The surface in question is a helix and its neighbouring loops on the chemotaxis response regulator protein-glutamate methylesterase of Sideroxyarcus emersonii. It mixes hydrophobic side chains with acidic ones, and a 69-residue minibinder covers it with its first, third and fourth helices.

Target sequence: MATKEILVVDDEVGIRELLSEILFDEGYRIHLAENAEQARKFRANHAPDLVLLDIWMPDTDGLTLLKEWVEQKLLTMPVIMMSGHGTIETAMEAMRIGASDFLEKPIALQKLLATVAKAIQQGVPAAVPVQHQPEAAQAESNKDGCIQTSLPLDLPLREAREHFDSLYFNYQMKKENGNISRIAEKAGIERTHLYRKLKQLGIKPLKKGSGEHQ

Starting binder: SEREAFMRFLRRAIAAYDRGPDDFFRFLRASAEEDEVYRYIYVLFFDGDARAGVRIFKRILRRLEREAQ

Predicted structure:
């Protein structure tokens, strides 16, 4: 059974060393990079099974590096973003780019280990995922059906719901290629209600009858 | 240096543990109030397993000391 390999990218020596030892104790092989340049050099020669990627680094931040890997077709493994100043908007941007998960520092040990194990188990295959079942296949990849995120529960309920709704409908818009009727069917709401909800959330419907309502 | 500061932190944490796990967490908590890096370290060990934490710190310190030679 092959040992899973993890690349940890973080500019703080204490964080890198601790994550390395913690994950080593869990049976992983750990590679370290202290900045984006070292991470680029590692990825040019290796494909790890998972990357832990700090967002706030000097010179090139982690979101920029993630985008580079997408553009270069090097995002072939799950990437978990880590941030000390994470907002729901930052988390949503990371997931939109292609991150498999987002963790806000400081991270409790149990949450870190669970998130890493889940991401490695689910993976991000280079080919089309085939995880279908007779009874409507579940979660082919992290991007297709499930996302782990932190919701701002300190907000009023309406605002917290809007954050979830934004995440849900952005996902459905991408998955259904902007097809309002199919999204409404999947969401279990009427098409007119969906259109109003999308406008409320600031999500533009693609070229579908919008001019006729003006 | 940042590496030397981290090694000093590890030595102090290990020494605090020799006086007991309460002293270990007290030291970690005090360090966390002064620096965001040490706040992250404190949260990683917050669930109260001081012995596991010290074992990890000792392994890191041994490795860093060997690399300095």
């Amino acid at each position: 059974m092959a040992t899973k390999e993890i690349l940890v990218v973080d500019d703080e020596v204490g964080i890198r060393e601790l994550l390395s030892e913690i994950l080593f104790d869990e049976g992983y092989r750990i590679h370290l990079a202290e900045n984006a340049e070292q991470a680029r050099k590692f990825r040019a020669n290796h494909a790890p099974d998972l990357v832990l990627l700090d967002i706030w680094m000097p010179d090139t931040d982690g979101l920029t590096l993630l985008k580079e890997w997408v553009e270069q077709k090097l995002l072939t493994m799950p990437v978990i973003m880590m941030s000390g100043h994470g907002t729901i908007e930052t988390a949503m941007e990371a997931m939109r780019i292609g991150a498999s998960d987002f963790l806000e520092k400081p991270i409790a040990l149990q949450k870190l280990l669970a998130t890493v194990a889940k991401a490695i188990q689910q993976g991000v295959p280079a080919a089309v995922p085939v995880q279908h079942q007779p009874e409507a296949a579940q979660a082919e990849s992290n991007k297709d059906g499930c996302i782990q995120t932190s919701l701002p529960l300190d907000l009023p309920l309406r605002e917290a719901r809007e954050h979830f709704d934004s995440l849900y409908f952005n996902y459905q818009m991408k998955k259904e290629n902007g097809n309002i009727s199919r999204i409404a069917e999947k969401a279990g709401i009427e098409r007119t209600h969906l259109y109003r909800k999308l406008k409320q959330l600031g999500i533009k419907p693609l070229k579908k009858g919008s001019g006729e309502h003006q | 240096s940042e590496r030397e500061a981290f090694m000093r932190f590890l030595r102090r944490a290990i020494a605090a543990y020799d006086r007991g796990p309460d002293d270990f967490f007290r030291f970690l908590r005090a360090s966390a109030e002064e620096d965001e890096v040490y706040r992250y370290i404190y949260v990683l060990f917050f669930d109260g397993d001081a012995r596991a934490g010290v074992r990890i710190f000792k392994r890191i310190l041994r490795r860093l000391e060997r690399e300095a030679q």

Every structure and every effect on binding here comes from computation, with no experiment behind it. Each candidate edits the baseline, meaning the best design so far, and replaces it only by doing better.

Q: Binder L44, in the third helix, rests against target L18 and I22. What does L to R at position 44 do to the interaction?

A: It is predicted to loosen it. The binder shifts and R44 lies against target P106, while binder Y40 loses target I15 and binder V43 loses P106. New contacts elsewhere do not compensate. A charged side chain probably suits the hydrophobic patch poorly.

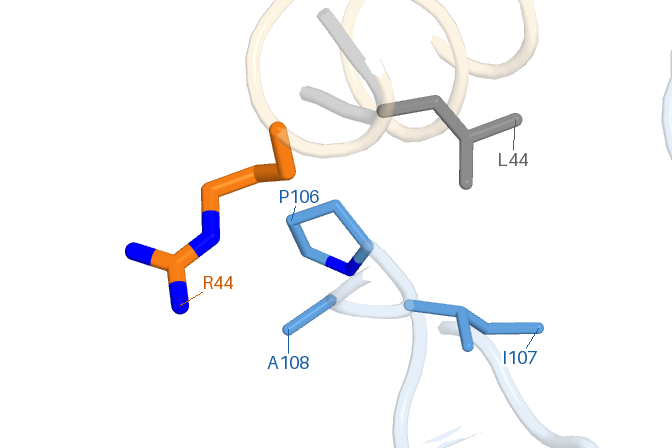
L to R at position 44 near target P106, I107 and A108, with the old side chain gray, the new one orange and target residues blue. Dashes in these pictures mark polar contacts in a single prediction; the text goes by what most predictions agree on, which may be fewer bonds.

Q: Binder R39 leans on target P106, and binder F57, in the fourth helix, on target L18. Does R to Q at position 39 with F to Q at position 57 at least match the baseline?

A: No, predicted binding falls short. The binder moves, Q39 only grazes P106, and Q57 has no lasting partner on the target. Losing hydrophobic cover over L18 is a plausible cause, but either edit could be responsible.

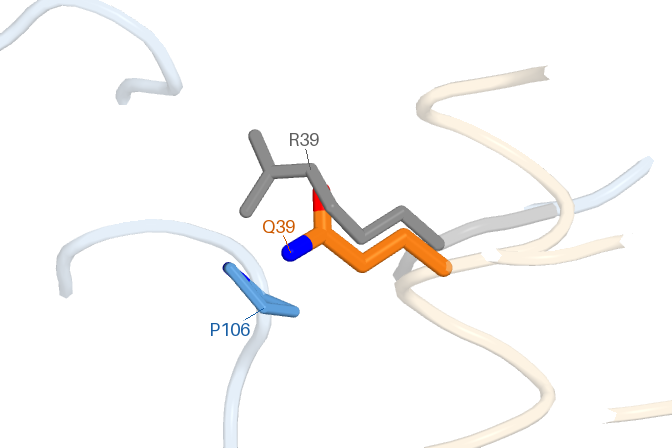
R to Q at position 39, beside target P106.

Q: Binder R3, in the first helix, brushes target V13, while binder R59 forms salt bridges with target E21 and D25. Would you expect R to K at position 3 with R to Q at position 59 to destabilise the complex?

A: Yes, the complex is likely destabilised. K3 still brushes V13, though binder F6 loses that residue. Q59 touches E21 without any salt bridge. The lost charge is the natural suspect, although this pair cannot establish that.

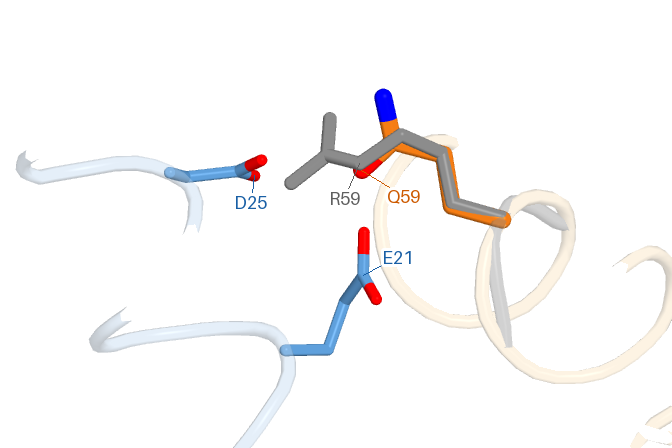
R to Q at position 59, with target E21 and D25.

Q: Is a candidate with only R to M at position 59, where the arginine pairs with target E21 and D25, worse at binding than the baseline?

A: Yes, it is predicted to be worse. M59 lies against E21, and binder R55 picks up a salt bridge to D25 without making good the loss. Both neutral replacements keep some contact, which suggests that the positive charge is what counts here.

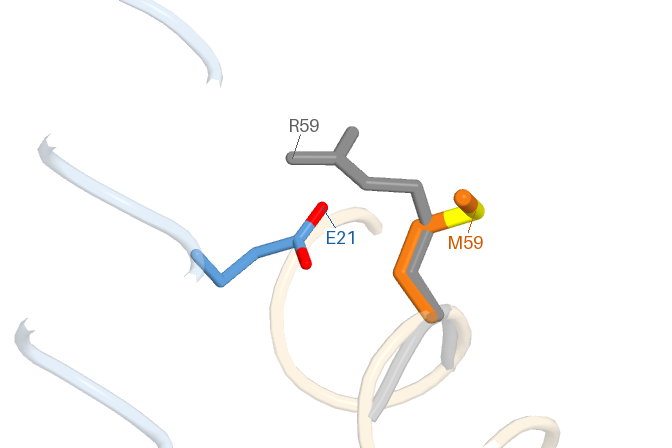
R to M at position 59, beside target E21.

Q: Binder E36, in the third helix, just skims target H85. What does E to Y at position 36 do to the interaction?

A: Nothing notable; the modelled interaction holds, and the baseline stays. Y36 only skims target I15 and K105, and binder V37 loses I15. This position seems too peripheral for an aromatic ring to add much.

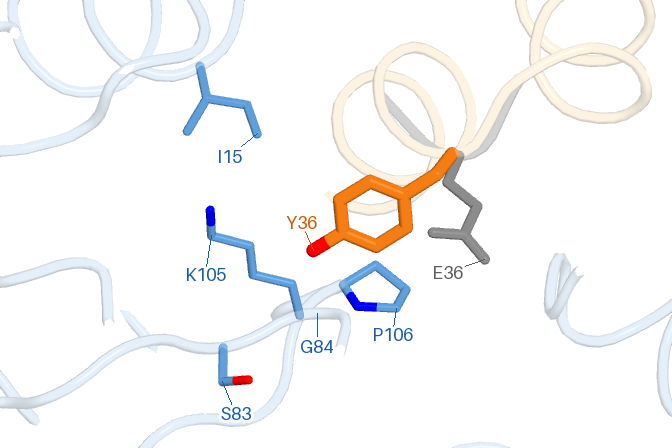
E to Y at position 36, near target I15, K105 and P106.

Q: Binder I56, in the fourth helix, sits against target E21. Suppose you need a binder at least as good as the baseline: does I to T at position 56 clear that bar?

A: No, it is predicted to fall short. T56 still touches E21, so the contacts alone do not explain the drop. The smaller, more polar threonine may simply cover the target helix less well.

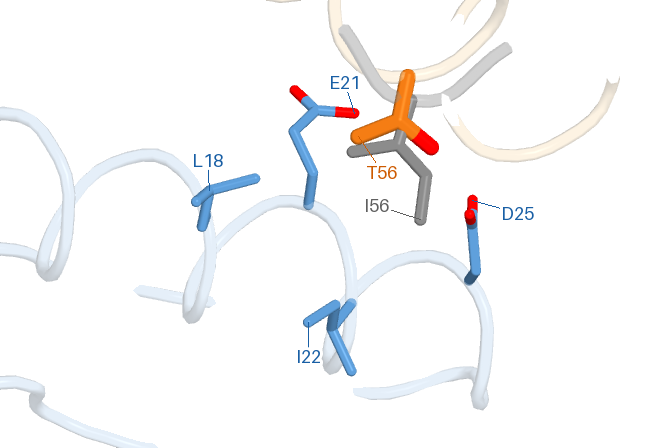
I to T at position 56, with target L18, E21, I22 and D25.

Q: Binder F6 covers target V13, G14 and E17, and binder Y40 lies along target I15, K105, P106 and I107. Would you expect F to A at position 6 with Y to N at position 40 to destabilise the complex?

A: Yes, the predicted destabilisation is severe. The binder can no longer be placed reliably, so there are no new contacts to read. Removing both rings probably strips away too much contact surface, though the share of each edit is unknown.

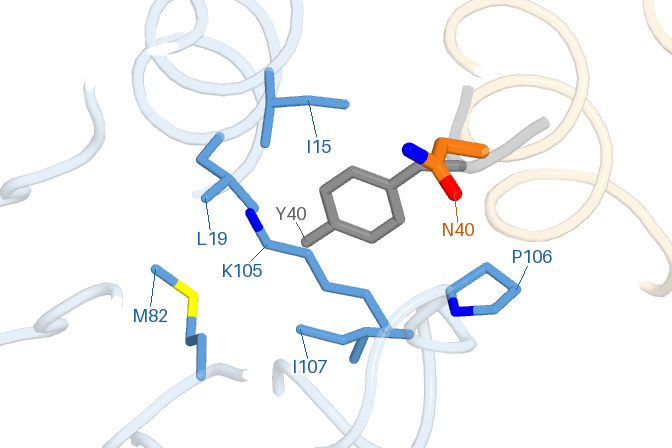
Y to N at position 40, with target I15, K105, P106 and I107.

Q: Binder L44 meets target L18 and I22, and binder I60 meets target E17, L18 and E21. Is a candidate with L to M at position 44 and I to H at position 60 worse at binding than the baseline?

A: Yes, it is predicted to be far worse, and no trustworthy bound arrangement emerges. Methionine keeps the hydrophobic character, so a polar histidine ring beside L18 looks the harsher edit, but neither is tested alone.

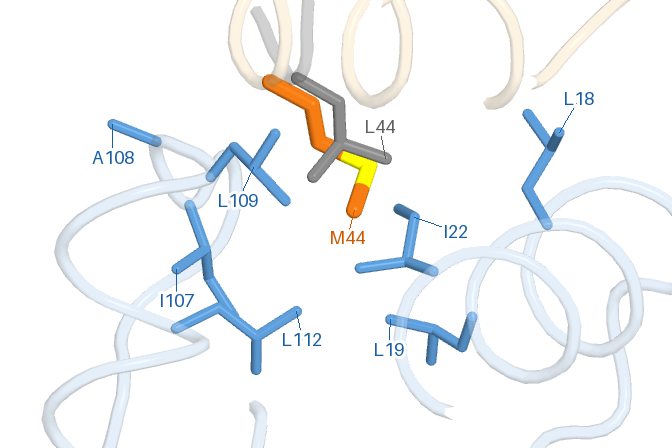
L to M at position 44, among target L18, L19, I22 and L109.

Q: Binder V37, in the third helix, nestles against target E12 and I15. What does V to R at position 37 do to the interaction?

A: The computed interaction loosens. Although an acid is nearby, R37 forms no salt bridge and makes no persistent target contact. The site probably prefers a compact hydrophobic group against I15.

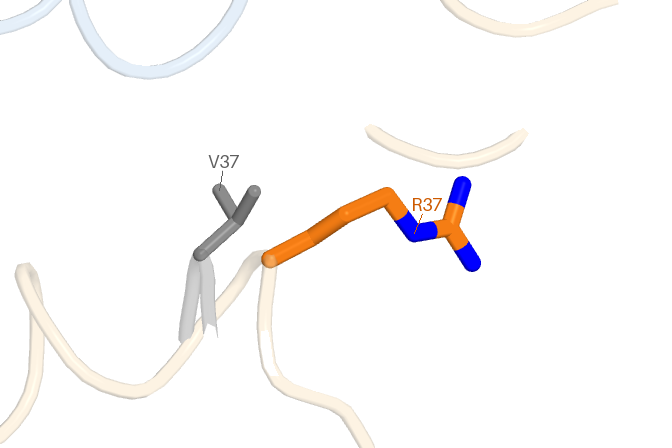
V to R at position 37, with no target residue near enough to be drawn.

Q: Binder D47, in a loop, has no regular target contact, while binder R63 forms salt bridges with target E17 and E21. Does D to A at position 47 with R to H at position 63 keep up with the baseline?

A: No, its expected binding is weaker. A47 stays out of contact and H63 merely grazes E17. Binder R55 gains a salt bridge to target D25, but binder F57 loses target L18. Histidine is shorter than arginine and mostly uncharged, so position 63 is the likelier cause, though it is not isolated.

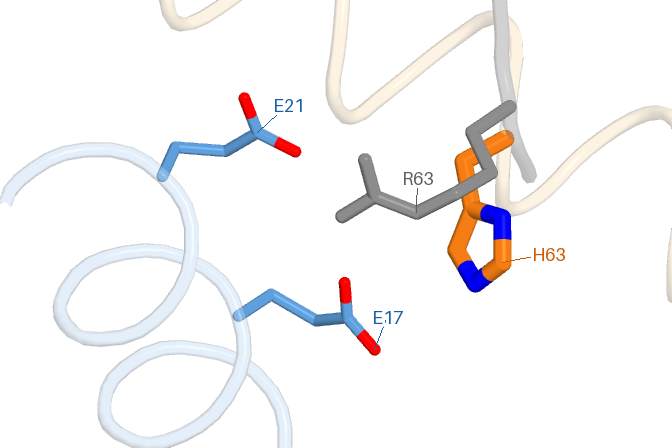
R to H at position 63, with target E17 and E21.

Q: Binder G53, in the fourth helix, makes no sustained contact with the target. Would you expect G to A at position 53 to destabilise the complex?

A: No, the complex is likely stabilised, and this candidate becomes the baseline. A53 does not engage the target either, but binder F45 now reaches target I22. Alanine favors a helix more than glycine does, so the benefit may come from a steadier scaffold.

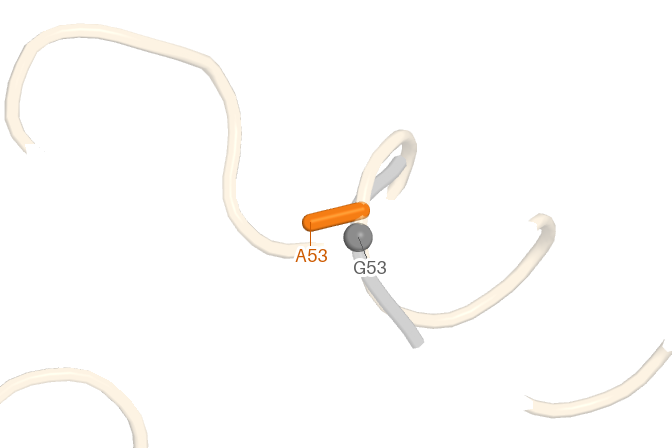
G to A at position 53, with no target residue within drawing range.

Q: In this baseline, binder I56 touches target E21 and binder F57 touches target L18. Is a candidate with I to T at position 56 and F to W at position 57 worse at binding?

A: Yes, far worse by prediction. T56 keeps E21, but W57 has no stable target contact. The binder shifts, pulling its V37 off target E12 and I15 and its V43 off target P106. Threonine is already unfavorable alone in the starting design, and the bulky tryptophan may add a poor fit.

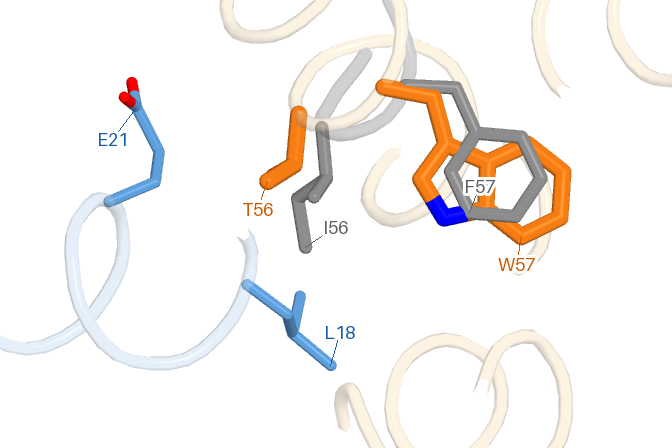
I to T at position 56 and F to W at position 57, with target L18 and E21.

Q: Binder L44 now rests on target I22. What does L to D at position 44 do to the interaction?

A: It loosens the predicted interaction. D44 makes no steady contact and the binder repositions: its F45 finds target L109 and L112, while its F57 and I60 leave target L18. With arginine also unfavorable, this site appears to dislike charge of either sign.

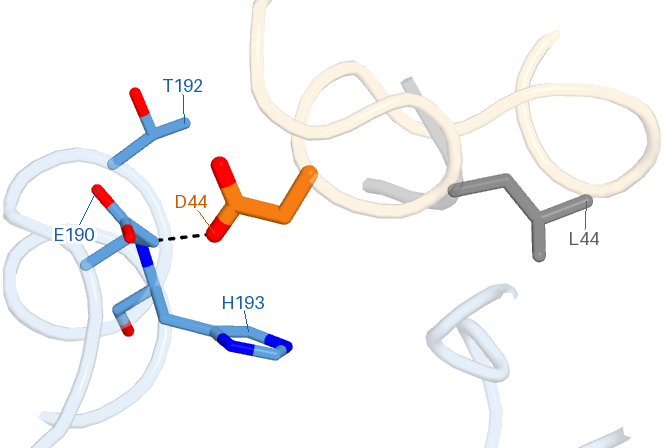
L to D at position 44, with target E190, T192 and H193.

Q: Binder I60, in the fourth helix, contacts target E17, L18 and E21. Does I to V at position 60 give a binder at least as good as the baseline?

A: Yes, it surpasses the baseline in predicted binding and takes its place, keeping A53. V60 retains E17 and E21 but gives up L18. Binder L44 gains target L19, and binder L64 gains E17 as binder F6 loses it. A slightly smaller hydrophobic side chain may let the surfaces settle together better.

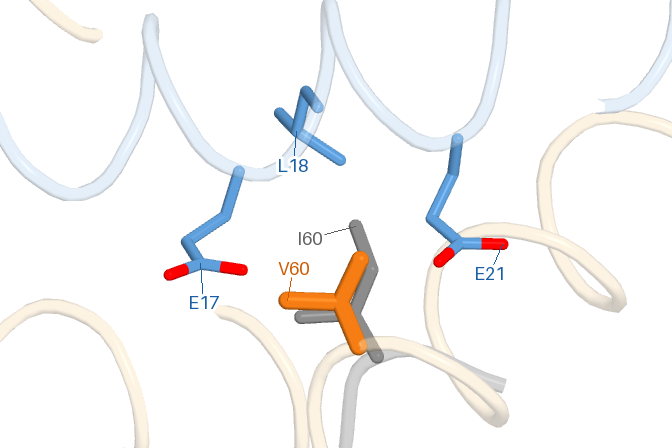
I to V at position 60, with target E17, L18 and E21.

Q: Binder I41, in the third helix, presses on target L18. Would you expect I to T at position 41 to destabilise the complex?

A: Yes, the complex is likely destabilised a great deal. T41 has no lasting target contact, the binder shifts, and its V37 loses target E12 and I15. The isoleucine probably anchors this helix on L18 in a way that a smaller, polar residue cannot.

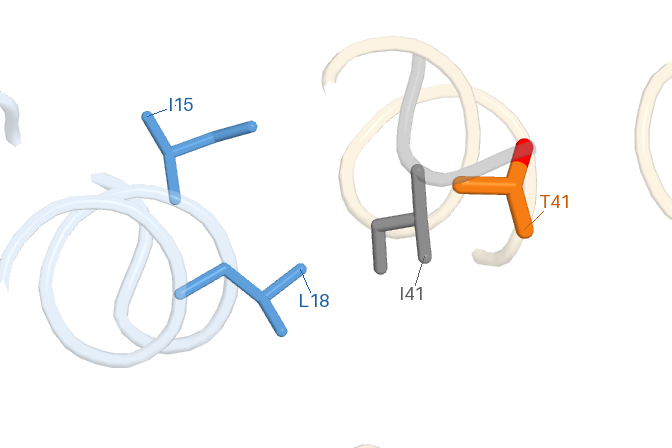
I to T at position 41, with target I15 and L18.

Q: Binder V37 still sits against target E12 and I15. Is a candidate with V to D at position 37 worse at binding than the baseline?

A: Yes, the prediction is worse. D37 loses the valine's snug contacts and puts a negative charge close to E12. Repulsion may contribute, but arginine also does poorly here, so the shared problem is probably the missing hydrophobic fit.

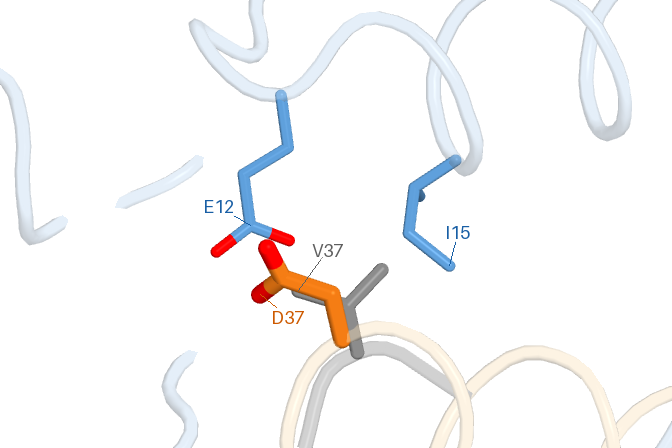
V to D at position 37, with target E12 and I15.

Q: Binder F6 now covers target V13, G14 and L18. What does F to D at position 6 do to the interaction?

A: The modelled interaction loosens greatly. D6 makes a hydrogen bond to the G14 backbone, but the ring's contacts vanish and binder L44 loses target L19. Glycine leaves an open surface that a broad ring can lie against, and a small acid seems a poor substitute.

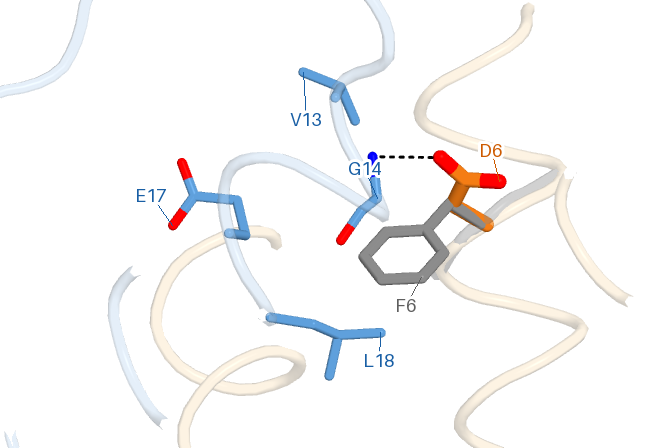
F to D at position 6, with target V13, G14, E17 and L18.

Q: Binder E2 touches target V13 and sits near the like charge of target E12, while binder Y40 contacts target I15, K105 and P106. Does E to R at position 2 with Y to Q at position 40 at least equal the baseline?

A: Yes, it is predicted to surpass it, and both edits are kept. R2 lies against E12 and forms a salt bridge with it, replacing repulsion with attraction. Q40 contacts I15, P106 and target I107, and makes a hydrogen bond to the I107 backbone. Either edit or both could supply the gain.

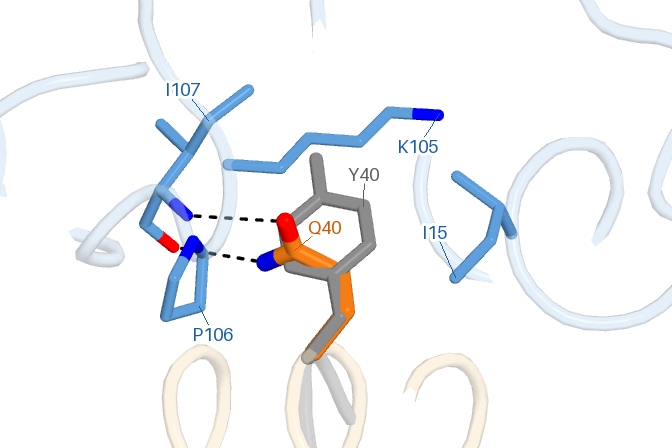
Y to Q at position 40, with target I15, K105, P106 and I107.

This candidate is the best overall. It carries E to R at position 2, Y to Q at position 40, G to A at position 53 and I to V at position 60. Its interface is modelled with confidence, and its predicted binding is far better than that of the starting design.

Final binder: SRREAFMRFLRRAIAAYDRGPDDFFRFLRASAEEDEVYRQIYVLFFDGDARAAVRIFKRVLRRLEREAQ

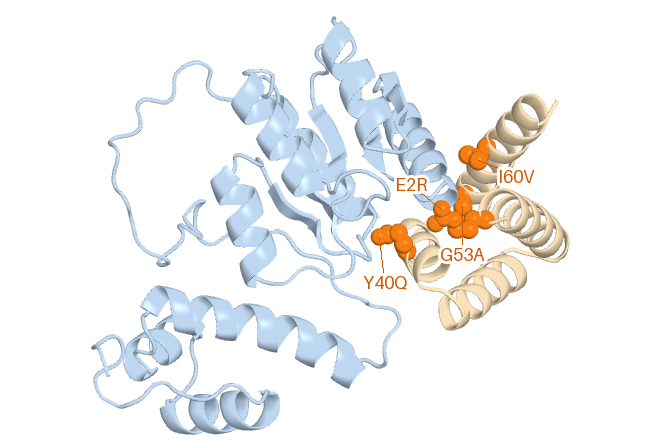
The whole final complex, with the target pale blue, the binder pale orange and side chains that differ from the start as orange spheres.

For this target, the predictions favor a hydrophobic centre with positive charges around it. Binder F6 covers target V13, G14 and L18, while binder V37, I41 and L44 cover target I15, L18, L19 and I22. Binder I56 and F57 complete the patch, although the evidence for F57 comes only from paired edits. Valine is preferred to isoleucine at binder position 60, and alanine to glycine at position 53, away from the interface.

The target's acids appear to want arginine: binder R59 for E21 and D25 and, on the evidence of paired edits, binder R63 for E17 and E21 and binder R2 for E12. Alongside R2, glutamine suits binder position 40, where it reaches the backbone of target I107. The predictions argue against charge at binder positions 37 and 44, aspartate at 6, threonine at 41 or 56, and a neutral side chain at 59.